The target is the restriction endonuclease type IV Mrr domain-containing protein from unclassified Syntrophaceae.

Target sequence: MREAMTEAEIHRLGVQIIRDELEREGWSILDINVNPKINPQIIARKNGTLGHVLIRTACHPKKGRIEDDYIIARCLEHASQLRAVCFFAGVRVSHAEASIRGEEQYMGTPIRGEGILVAYSGLEELRPEAVMTARGI

Starting binder, a 65-residue minibinder: MKNIKVVLEFKEGGNTTSAEMEFEDELSPEEQRKVLKELLKKVLKKAGLKKLPKGSELYLFIYKI

Folding the sequences together gives this model.
Amino acid sequence: MREAMTEAEIHRLGVQIIRDELEREGWSILDINVNPKINPQIIARKNGTLGHVLIRTACHPKKGRIEDDYIIARCLEHASQLRAVCFFAGVRVSHAEASIRGEEQYMGTPIRGEGILVAYSGLEELRPEAVMTARGI
Amino acid sequence: MKNIKVVLEFKEGGNTTSAEMEFEDELSPEEQRKVLKELLKKVLKKAGLKKLPKGSELYLFIYKI
């Protein structure tokens, strides 16, 4: 029987993918947490920079996004206390063959044991002005 | 000048095969599908395969340069 991947599986996949990309880019991974309610998901170091990486994953057509600007502000404060830079990685997962065929109704439902397509466009550094600008003040 | 790099990775049995293409502008959804098909042809040829095996993992990375 074909079974859709759960939200928890999709999140874990996103965390694993970002870990692999960070290692490919020369980061040393210090800690990983696959629970989206515990931030950051990854702590890593590269060339003396300590990074706190927030990761959010969603299925097509949505892209992972941080739920609330308050979360960003809390994570920035925590990272600052530890002299870390805060990053965000948003990930989109889709069904690979559905994406190849353009079958929009199935693209957002990755299936266990079937191909997946991951879209990811790099780390975004989070800065205090991003929170202020988003509030529209 | 090239602003977008698209990488397709195909993983099977612990092996990774990849191909990439670069573009000047962001791709529309239809253009992304065409690029995915083109990259898929390239990775399958490199892996010595004619079609995607069941249960294969594909990773499409879209990088801004």

All structures and binding changes here are computed, the changes being read from how a structure prediction model rated each variant's interface; nothing was measured.

Trial 1 was R33Y/L60I, made on the starting binder, the first parent. Arg33, on the binder's first helix, packed against the target's Gly102. Leu60, on the binder's third strand, paired backbone to backbone with the target's Val118. Next to the parent, the R33Y/L60I variant was predicted to bind the target worse, so the parent stayed as it was. Neither new residue could be placed confidently against the target, so the contacts gave no firm reason, and the two mutations could not be told apart.

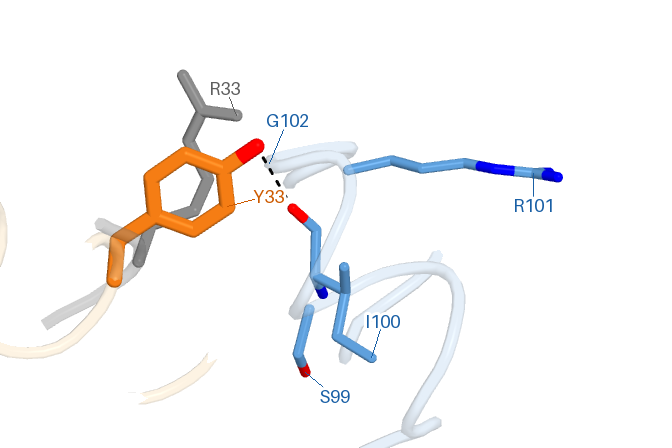
Close-up of R33Y, with the old side chain in gray, the new one in orange and the target's Ser99, Ile100, Arg101 and Gly102 in blue. The close-ups each come from a single predicted structure, whose polar contacts are dashed; the description keeps to bonds found in a majority of the models.

Trial 2 was R33L, again at the helix position that packed against the target's Gly102. Against the target, R33L was predicted to make for an essentially unchanged binder, and it was not carried forward. Leu33 kept the contact with Gly102 and added one with the target's Ile100. Losing the positive charge probably cost little because Arg33 had made no salt bridge, while the extra greasy contact brought no visible gain.

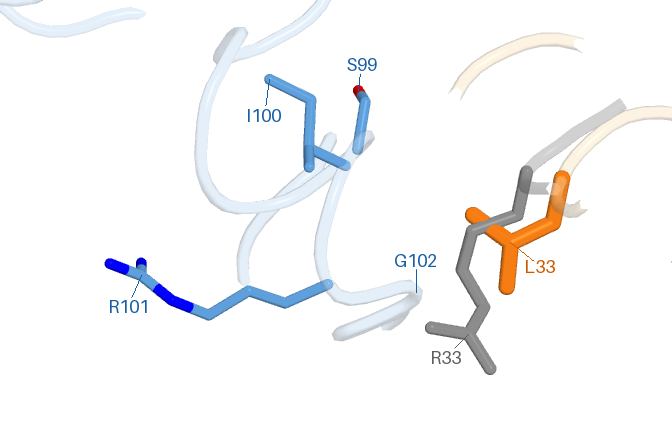
Close-up of R33L with the target's Ser99, Ile100, Arg101 and Gly102.

Trial 3 was K42E/Y63I. Lys42, on the binder's first helix, had no lasting contact with the target. Tyr63, near the end of the binder's third strand, made a hydrogen bond to the target's Glu21. The predicted binding outlook for K42E/Y63I was positive, a plain improvement, and the variant became the new parent. Neither Glu42 nor Ile63 made a lasting contact with the target. The hydrogen bond from Tyr63 was therefore probably dispensable, but the contacts did not show where the gain came from, or which mutation brought it.

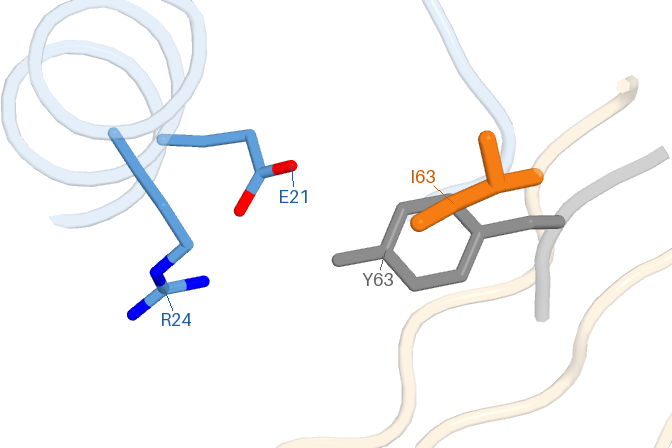
Close-up of Y63I with the target's Glu21 and Arg24.

Trial 4 was K64Q, next to the end of the binder's third strand. Lys64 had no lasting contact with the target. Applied to this binder, K64Q was predicted to be detrimental to binding the target, and the parent was kept. Gln64 made no lasting contact either. The mutation removed a positive charge, but nothing in the contacts explained the drop.

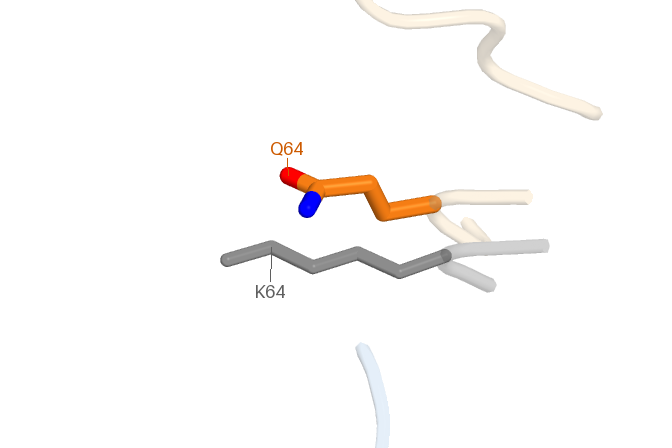
Close-up of K64Q, where no target residue is close enough to be drawn.

Trial 5 was E9S/E57K/F61N. Glu9, on the binder's first strand, formed a salt bridge with the target's Arg24, though in the starting binder it also lay close to the target's Glu21, which has the same charge. Glu57, in the loop before the third strand, packed against the target's Ile116. Phe61, on the third strand, packed against the target's Glu21 and Tyr120. Next to the parent, the E9S/E57K/F61N variant was predicted to bind the target far better, and it became the new parent.

Ser9 lost contact with the target, Lys57 lightly met the target's Leu13 and Ile116, and Asn61 lightly met its Tyr120 and Ser121. The binder's Lys11 gained a salt bridge with the target's Glu21, while Tyr59 lost its packing on the target's Ile17 and Leu60 lost a backbone hydrogen bond with the target's Tyr120. Taking negative charge away from near Glu21 may have helped, but the three mutations came together and none could be credited alone.

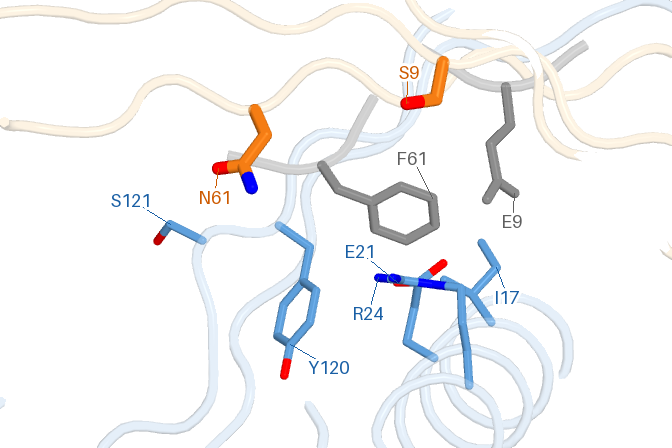
Close-up of F61N and E9S with the target's Ile17, Glu21, Arg24, Tyr120 and Ser121.

Trial 6 was L52W/L58H/Y59F. Leu52, in a binder loop, lightly met the target's Ala96 and Glu97. Leu58, on the third strand, shared backbone hydrogen bonds with the target's Ile116 and Val118 and packed against its Leu117. Tyr59 packed against the target's Val118. Against the target, L52W/L58H/Y59F was predicted to make for a far worse binder, and the parent was kept. None of the three new residues could be placed confidently. Putting polar His58 where Leu58 had met Leu117 may have hurt, but the shares of the three mutations were unknown.

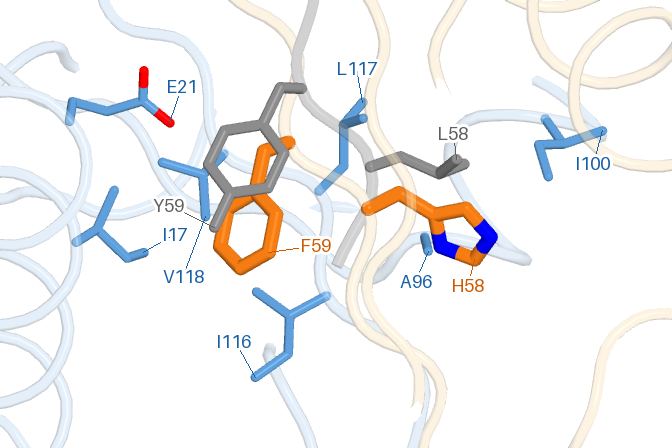
Close-up of L58H and Y59F with the target's Ile17, Glu21, Ala96, Ile100, Ile116, Leu117 and Val118.

Trial 7 was K11M/L52A/K57R. Lys11, on the binder's first strand, held its salt bridge with the target's Glu21, although the target's like-charged Arg24 was close by. Leu52 lightly met the target's Ala96 and Glu97, and Lys57 its Leu13 and Ile116. The predicted binding outlook for K11M/L52A/K57R was strongly negative, and the parent was kept. Met11 only grazed Arg24, Ala52 lost its contact, and Arg57 still made light contacts, now including the target's Gln16. The likeliest cause was the lost salt bridge, since uncharged Met cannot pair with Glu21, though L52A may have contributed.

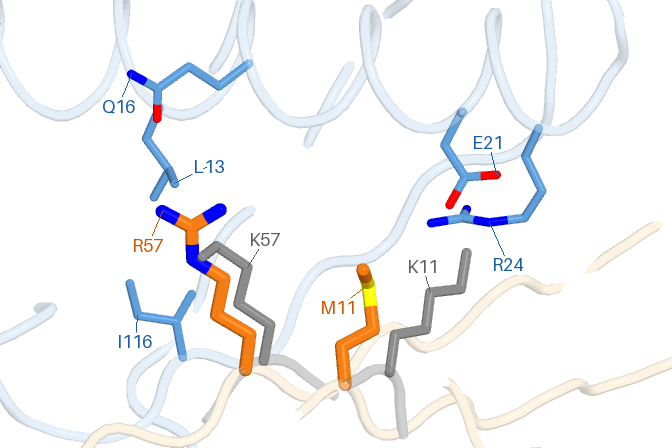
Close-up of K57R and K11M with the target's Leu13, Gln16, Glu21, Arg24 and Ile116.

Trial 8 was L8T/K54E. Leu8, on the binder's first strand, lightly met the target's Leu117, and Lys54, in a loop, lightly met its Gly113. Applied to this binder, L8T/K54E was predicted to be highly detrimental to binding the target, and the parent was kept. Both light contacts vanished, and the binder's Leu36 lost its packing on the target's Ser99 and Ile100. Tyr59 regained Ile17 and Leu60 regained its backbone hydrogen bond with Tyr120, without rescuing the prediction. Thr8 is more polar than Leu8 and probably suited the spot near Leu117 less well, but K54E could not be ruled out.

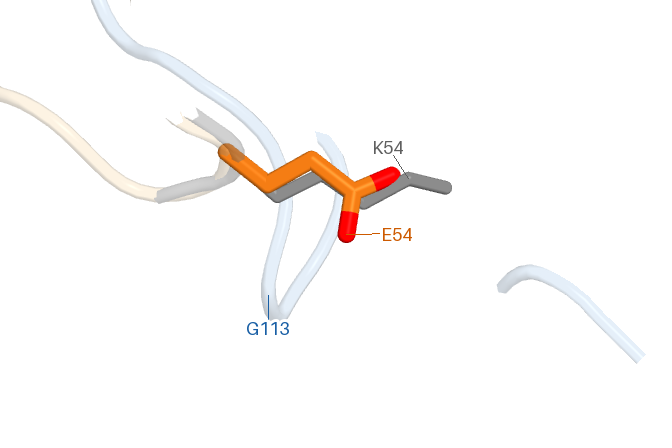
Close-up of K54E with the target's Gly113.

Trial 9 was F10L, on the binder's first strand. Phe10 had no lasting contact with the target. Next to the parent, the F10L variant was predicted to bind the target far worse, and it was dropped. Leu10 made no lasting contact either. Elsewhere, the salt bridge from Lys11 moved from the target's Glu21 to its Asp20, and Tyr59 packed against Ile17. These shifts did not account for so large a drop; the smaller, non-aromatic side chain may have disturbed the binder itself, but the contacts could not show it.

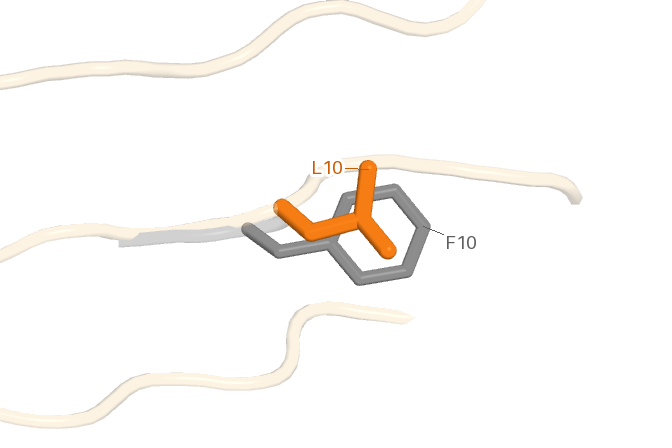
Close-up of F10L, where no target residue is close enough to be drawn.

Trial 10 was L36M/K57E. Leu36, on the binder's first helix, packed against the target's Ser99, Ile100 and Leu117. Lys57 lightly met the target's Leu13 and Ile116. Against the target, L36M/K57E was predicted to make for a far worse binder, and the parent was kept. Met36 kept all three contacts, Glu57 packed against Ile116, and Tyr59 gained packing on Ile17. The contacts looked no poorer, so they did not explain the result or separate the two mutations.

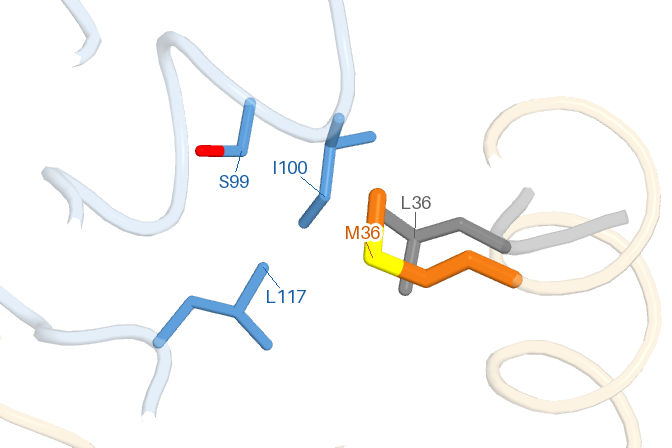
Close-up of L36M with the target's Ser99, Ile100 and Leu117.

Trial 11 was Y59L, at the middle of the binder's third strand, where Tyr59 packed against the target's Val118. The predicted binding outlook for Y59L was positive, a plain improvement, and the variant became the new parent. Leu59 packed against the target's Ile17, Glu21, Val118 and Tyr120. Leu60 and Ile62 each gained a backbone hydrogen bond with Tyr120, and the salt bridge from Lys11 moved from Glu21 to Asp20. A greasy, non-aromatic side chain probably suited the surface around Ile17 and Val118 better than Tyr did.

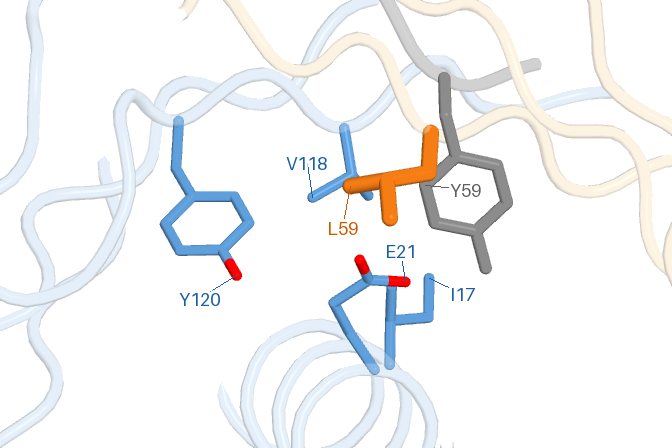
Close-up of Y59L with the target's Ile17, Glu21, Val118 and Tyr120.

Trial 12 was L59R/L60M. Leu59 had the four contacts just described. Leu60 shared backbone hydrogen bonds with the target's Val118 and Tyr120 and packed against its Ala119. Applied to this binder, L59R/L60M was predicted to be highly detrimental to binding the target, and the parent was kept. Arg59 packed only against Ile17 but formed salt bridges with the target's Asp20 and Glu21, and Asn61 gained a hydrogen bond to Glu21. Met60 kept the backbone bonds but lost Ala119. Lys11 lost its salt bridge with Asp20, and Lys37 its packing on Ile100. A charged side chain was probably a poor swap for a greasy one here, even with acidic partners nearby, though L60M may have shared in the loss.

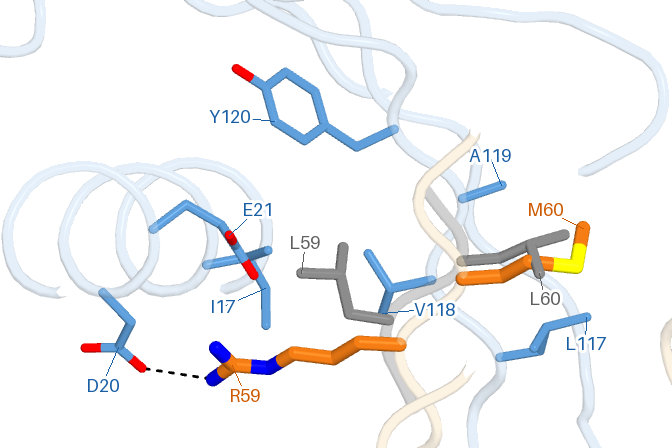
Close-up of L59R and L60M with the target's Ile17, Asp20, Glu21, Leu117, Val118, Ala119 and Tyr120.

Trial 13 was N61F, on the binder's third strand. Asn61 made only light contacts with the target's Glu21, Tyr120, Ser121 and Gly122. Next to the parent, the N61F variant was predicted to bind the target worse, and it was not carried forward. Phe61 packed against Tyr120, Ser121 and Gly122, so fuller packing did not bring a better prediction. The likely reason is polarity: a small polar side chain seems to suit this edge, with its Glu21 and Ser121, better than a large aromatic one.

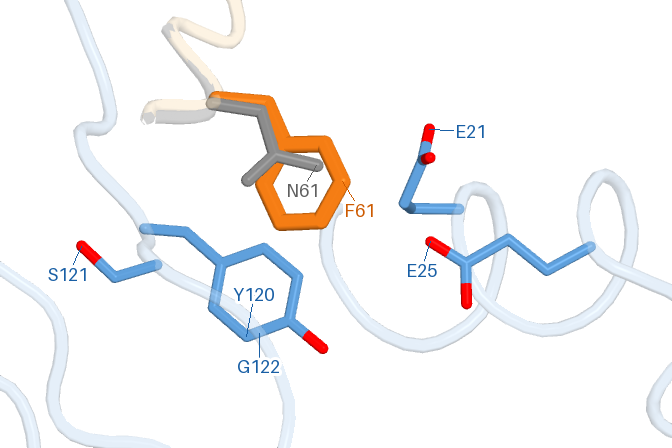
Close-up of N61F with the target's Glu21, Glu25, Tyr120, Ser121 and Gly122.

Trial 14 was K37E/L59N. Lys37, on the binder's first helix, packed against the target's Ile100, and Leu59 against its Ile17, Glu21, Val118 and Tyr120. Against the target, K37E/L59N was predicted to make for a far worse binder, and the parent was kept. Glu37 and Asn59 reached the same residues, but only lightly. Asn61 gained a hydrogen bond to Glu21, while Lys11 lost its salt bridge with Asp20. Polar Asn59 probably gave up much of the greasy contact, though K37E also reversed a charge and its share was unknown.

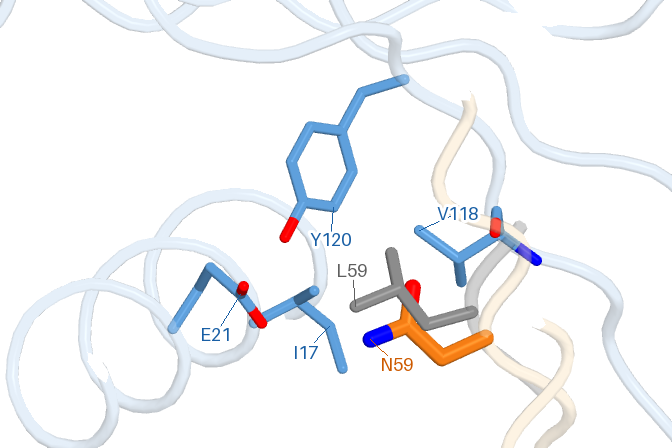
Close-up of L59N with the target's Ile17, Glu21, Val118 and Tyr120.

Trial 15 was V7I/N61F. Val7, on the binder's first strand, had no lasting contact with the target, and Asn61 had the light contacts given in trial 13. The predicted binding outlook for V7I/N61F was negative, and the parent was kept. Ile7 still made no lasting contact, Phe61 packed against the target's Glu21 and Tyr120, and Lys37 lost its packing on Ile100. The drop matched that of N61F alone in direction, so Phe61 was probably at least part of the cause.

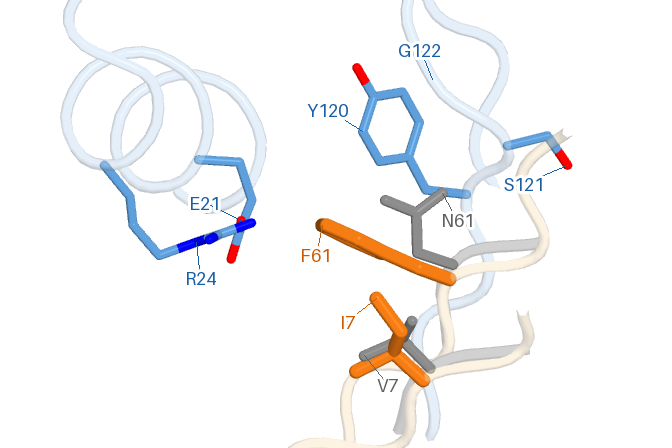
Close-up of N61F and V7I with the target's Glu21, Arg24, Tyr120, Ser121 and Gly122.

Trial 16 was K5R/K57N. Lys5, on the binder's first strand, had no lasting contact with the target, while Lys57 packed against its Leu13 and Ile116. Applied to this binder, K5R/K57N was predicted to be beneficial for binding the target, a plain gain, and it became the new parent. Arg5 still made no lasting contact. Asn57 packed against the target's Ile17 and Ile116, and its side chain hydrogen-bonded to the backbone of Ile116. The side chain of Asn61 did the same with the backbone of Gly122. In exchange, Leu36 lost Leu117, Lys37 lost Ile100, and Gly55 lost a backbone hydrogen bond with Gly113. The new polar contacts probably helped, though K5R was not tested apart.

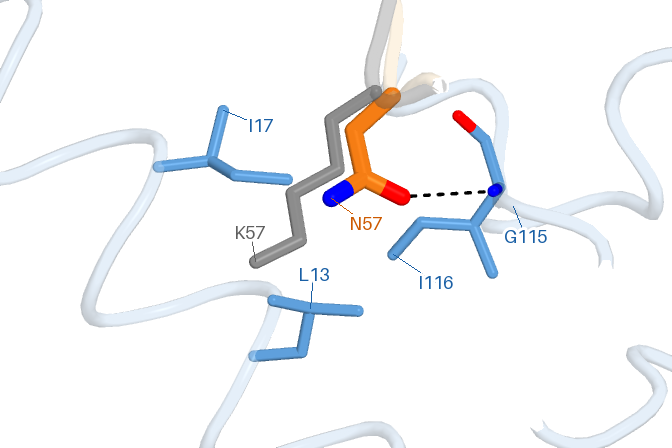
Close-up of K57N with the target's Leu13, Ile17, Gly115 and Ile116.

Trial 17 was S9H/N57S. Ser9 lightly met the target's Glu21, and Asn57 had the packing and hydrogen bond gained in trial 16. Next to the parent, the S9H/N57S variant was predicted to bind the target far worse, and the parent was kept. His9 hydrogen-bonded to Glu21 and packed against the target's Arg24, but Ser57 only lightly met Ile116. Asn61 exchanged its hydrogen bond to the backbone of Gly122 for one to Glu21, Thr16 lost its packing on Arg24, and the backbone of Ile62 lost its hydrogen bond to Ser121. The shorter Ser57 probably could not replace what Asn57 did, but S9H may also have contributed.

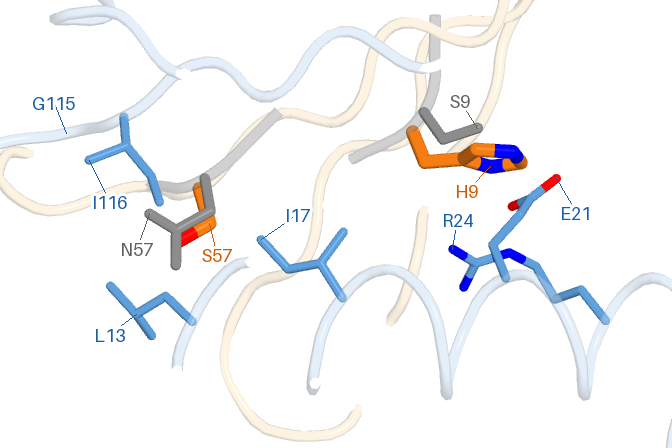
Close-up of N57S and S9H with the target's Leu13, Ile17, Glu21, Arg24, Gly115 and Ile116.

Trial 18 was G55F, in the loop before the binder's third strand, where Gly55 lightly met the target's Gly113, Glu114 and Gly115. Against the target, G55F was predicted to make for a far worse binder, and it was dropped. Phe55 packed against Gly113, and Leu36 regained Leu117, but Asn61 lost its hydrogen bond to the backbone of Gly122. A large aromatic side chain was probably too bulky for a place that had held Gly.

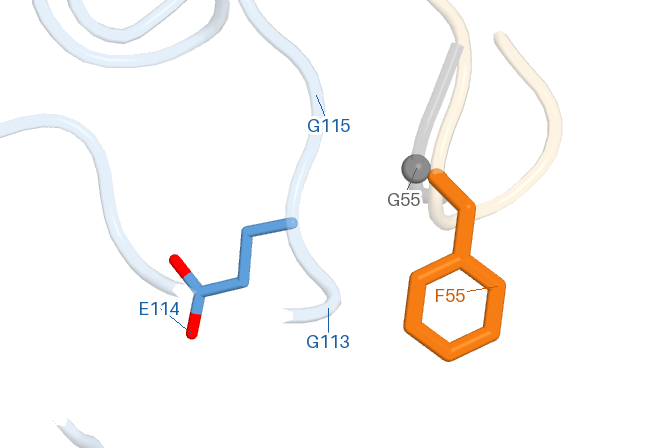
Close-up of G55F with the target's Gly113, Glu114 and Gly115.

The best design overall was the trial 16 variant, predicted to bind far better than the starting binder. It carried K5R, E9S, K42E, E57N, Y59L, F61N and Y63I.

Final binder: MKNIRVVLSFKEGGNTTSAEMEFEDELSPEEQRKVLKELLKEVLKKAGLKKLPKGSNLLLNIIKI

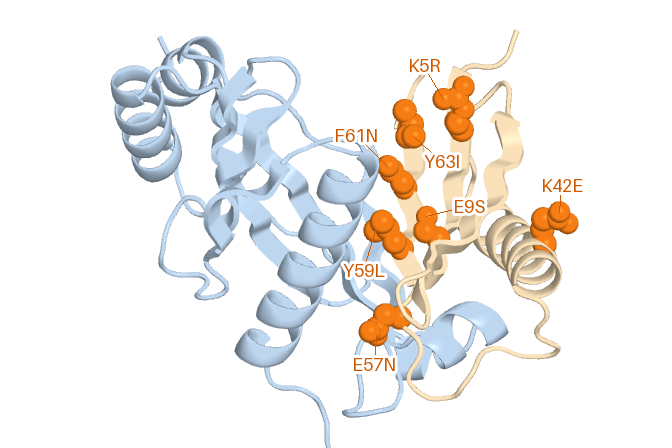
The whole final complex, with the target in pale blue, the binder in pale orange and the side chains that differ from the start as orange spheres.

The predictions favored a binder whose third strand, residues 58 to 62, pairs with the target's strand from Ile116 to Tyr120. Position 59 was the clearest lesson: it wanted a greasy, non-aromatic side chain against Ile17 and Val118. Leu beat Tyr on its own, while Phe, Arg and Asn all appeared in far worse variants, each alongside other mutations. Position 61 favored small, polar Asn over Phe, which lost ground both alone and with V7I.

Position 57 seemed to favor Asn, which can both pack and hydrogen-bond, over Lys, Arg, Glu or Ser, but it was never changed alone. Position 55 was best left as Gly. On the first strand, the predictions favored keeping Lys11 near the acidic pair Asp20 and Glu21, and probably avoiding an acid at position 9; both points rest on combined mutations. On the helix, Leu36 and Leu40 supplied greasy contact with Ile100, while position 33 tolerated Leu in place of Arg.

Two cautions follow. More contact was not always predicted to be better, as Phe61 and Phe55 showed. And residues away from the target still mattered: F10L and K64Q each lowered the prediction without touching it, so such positions are best changed one at a time.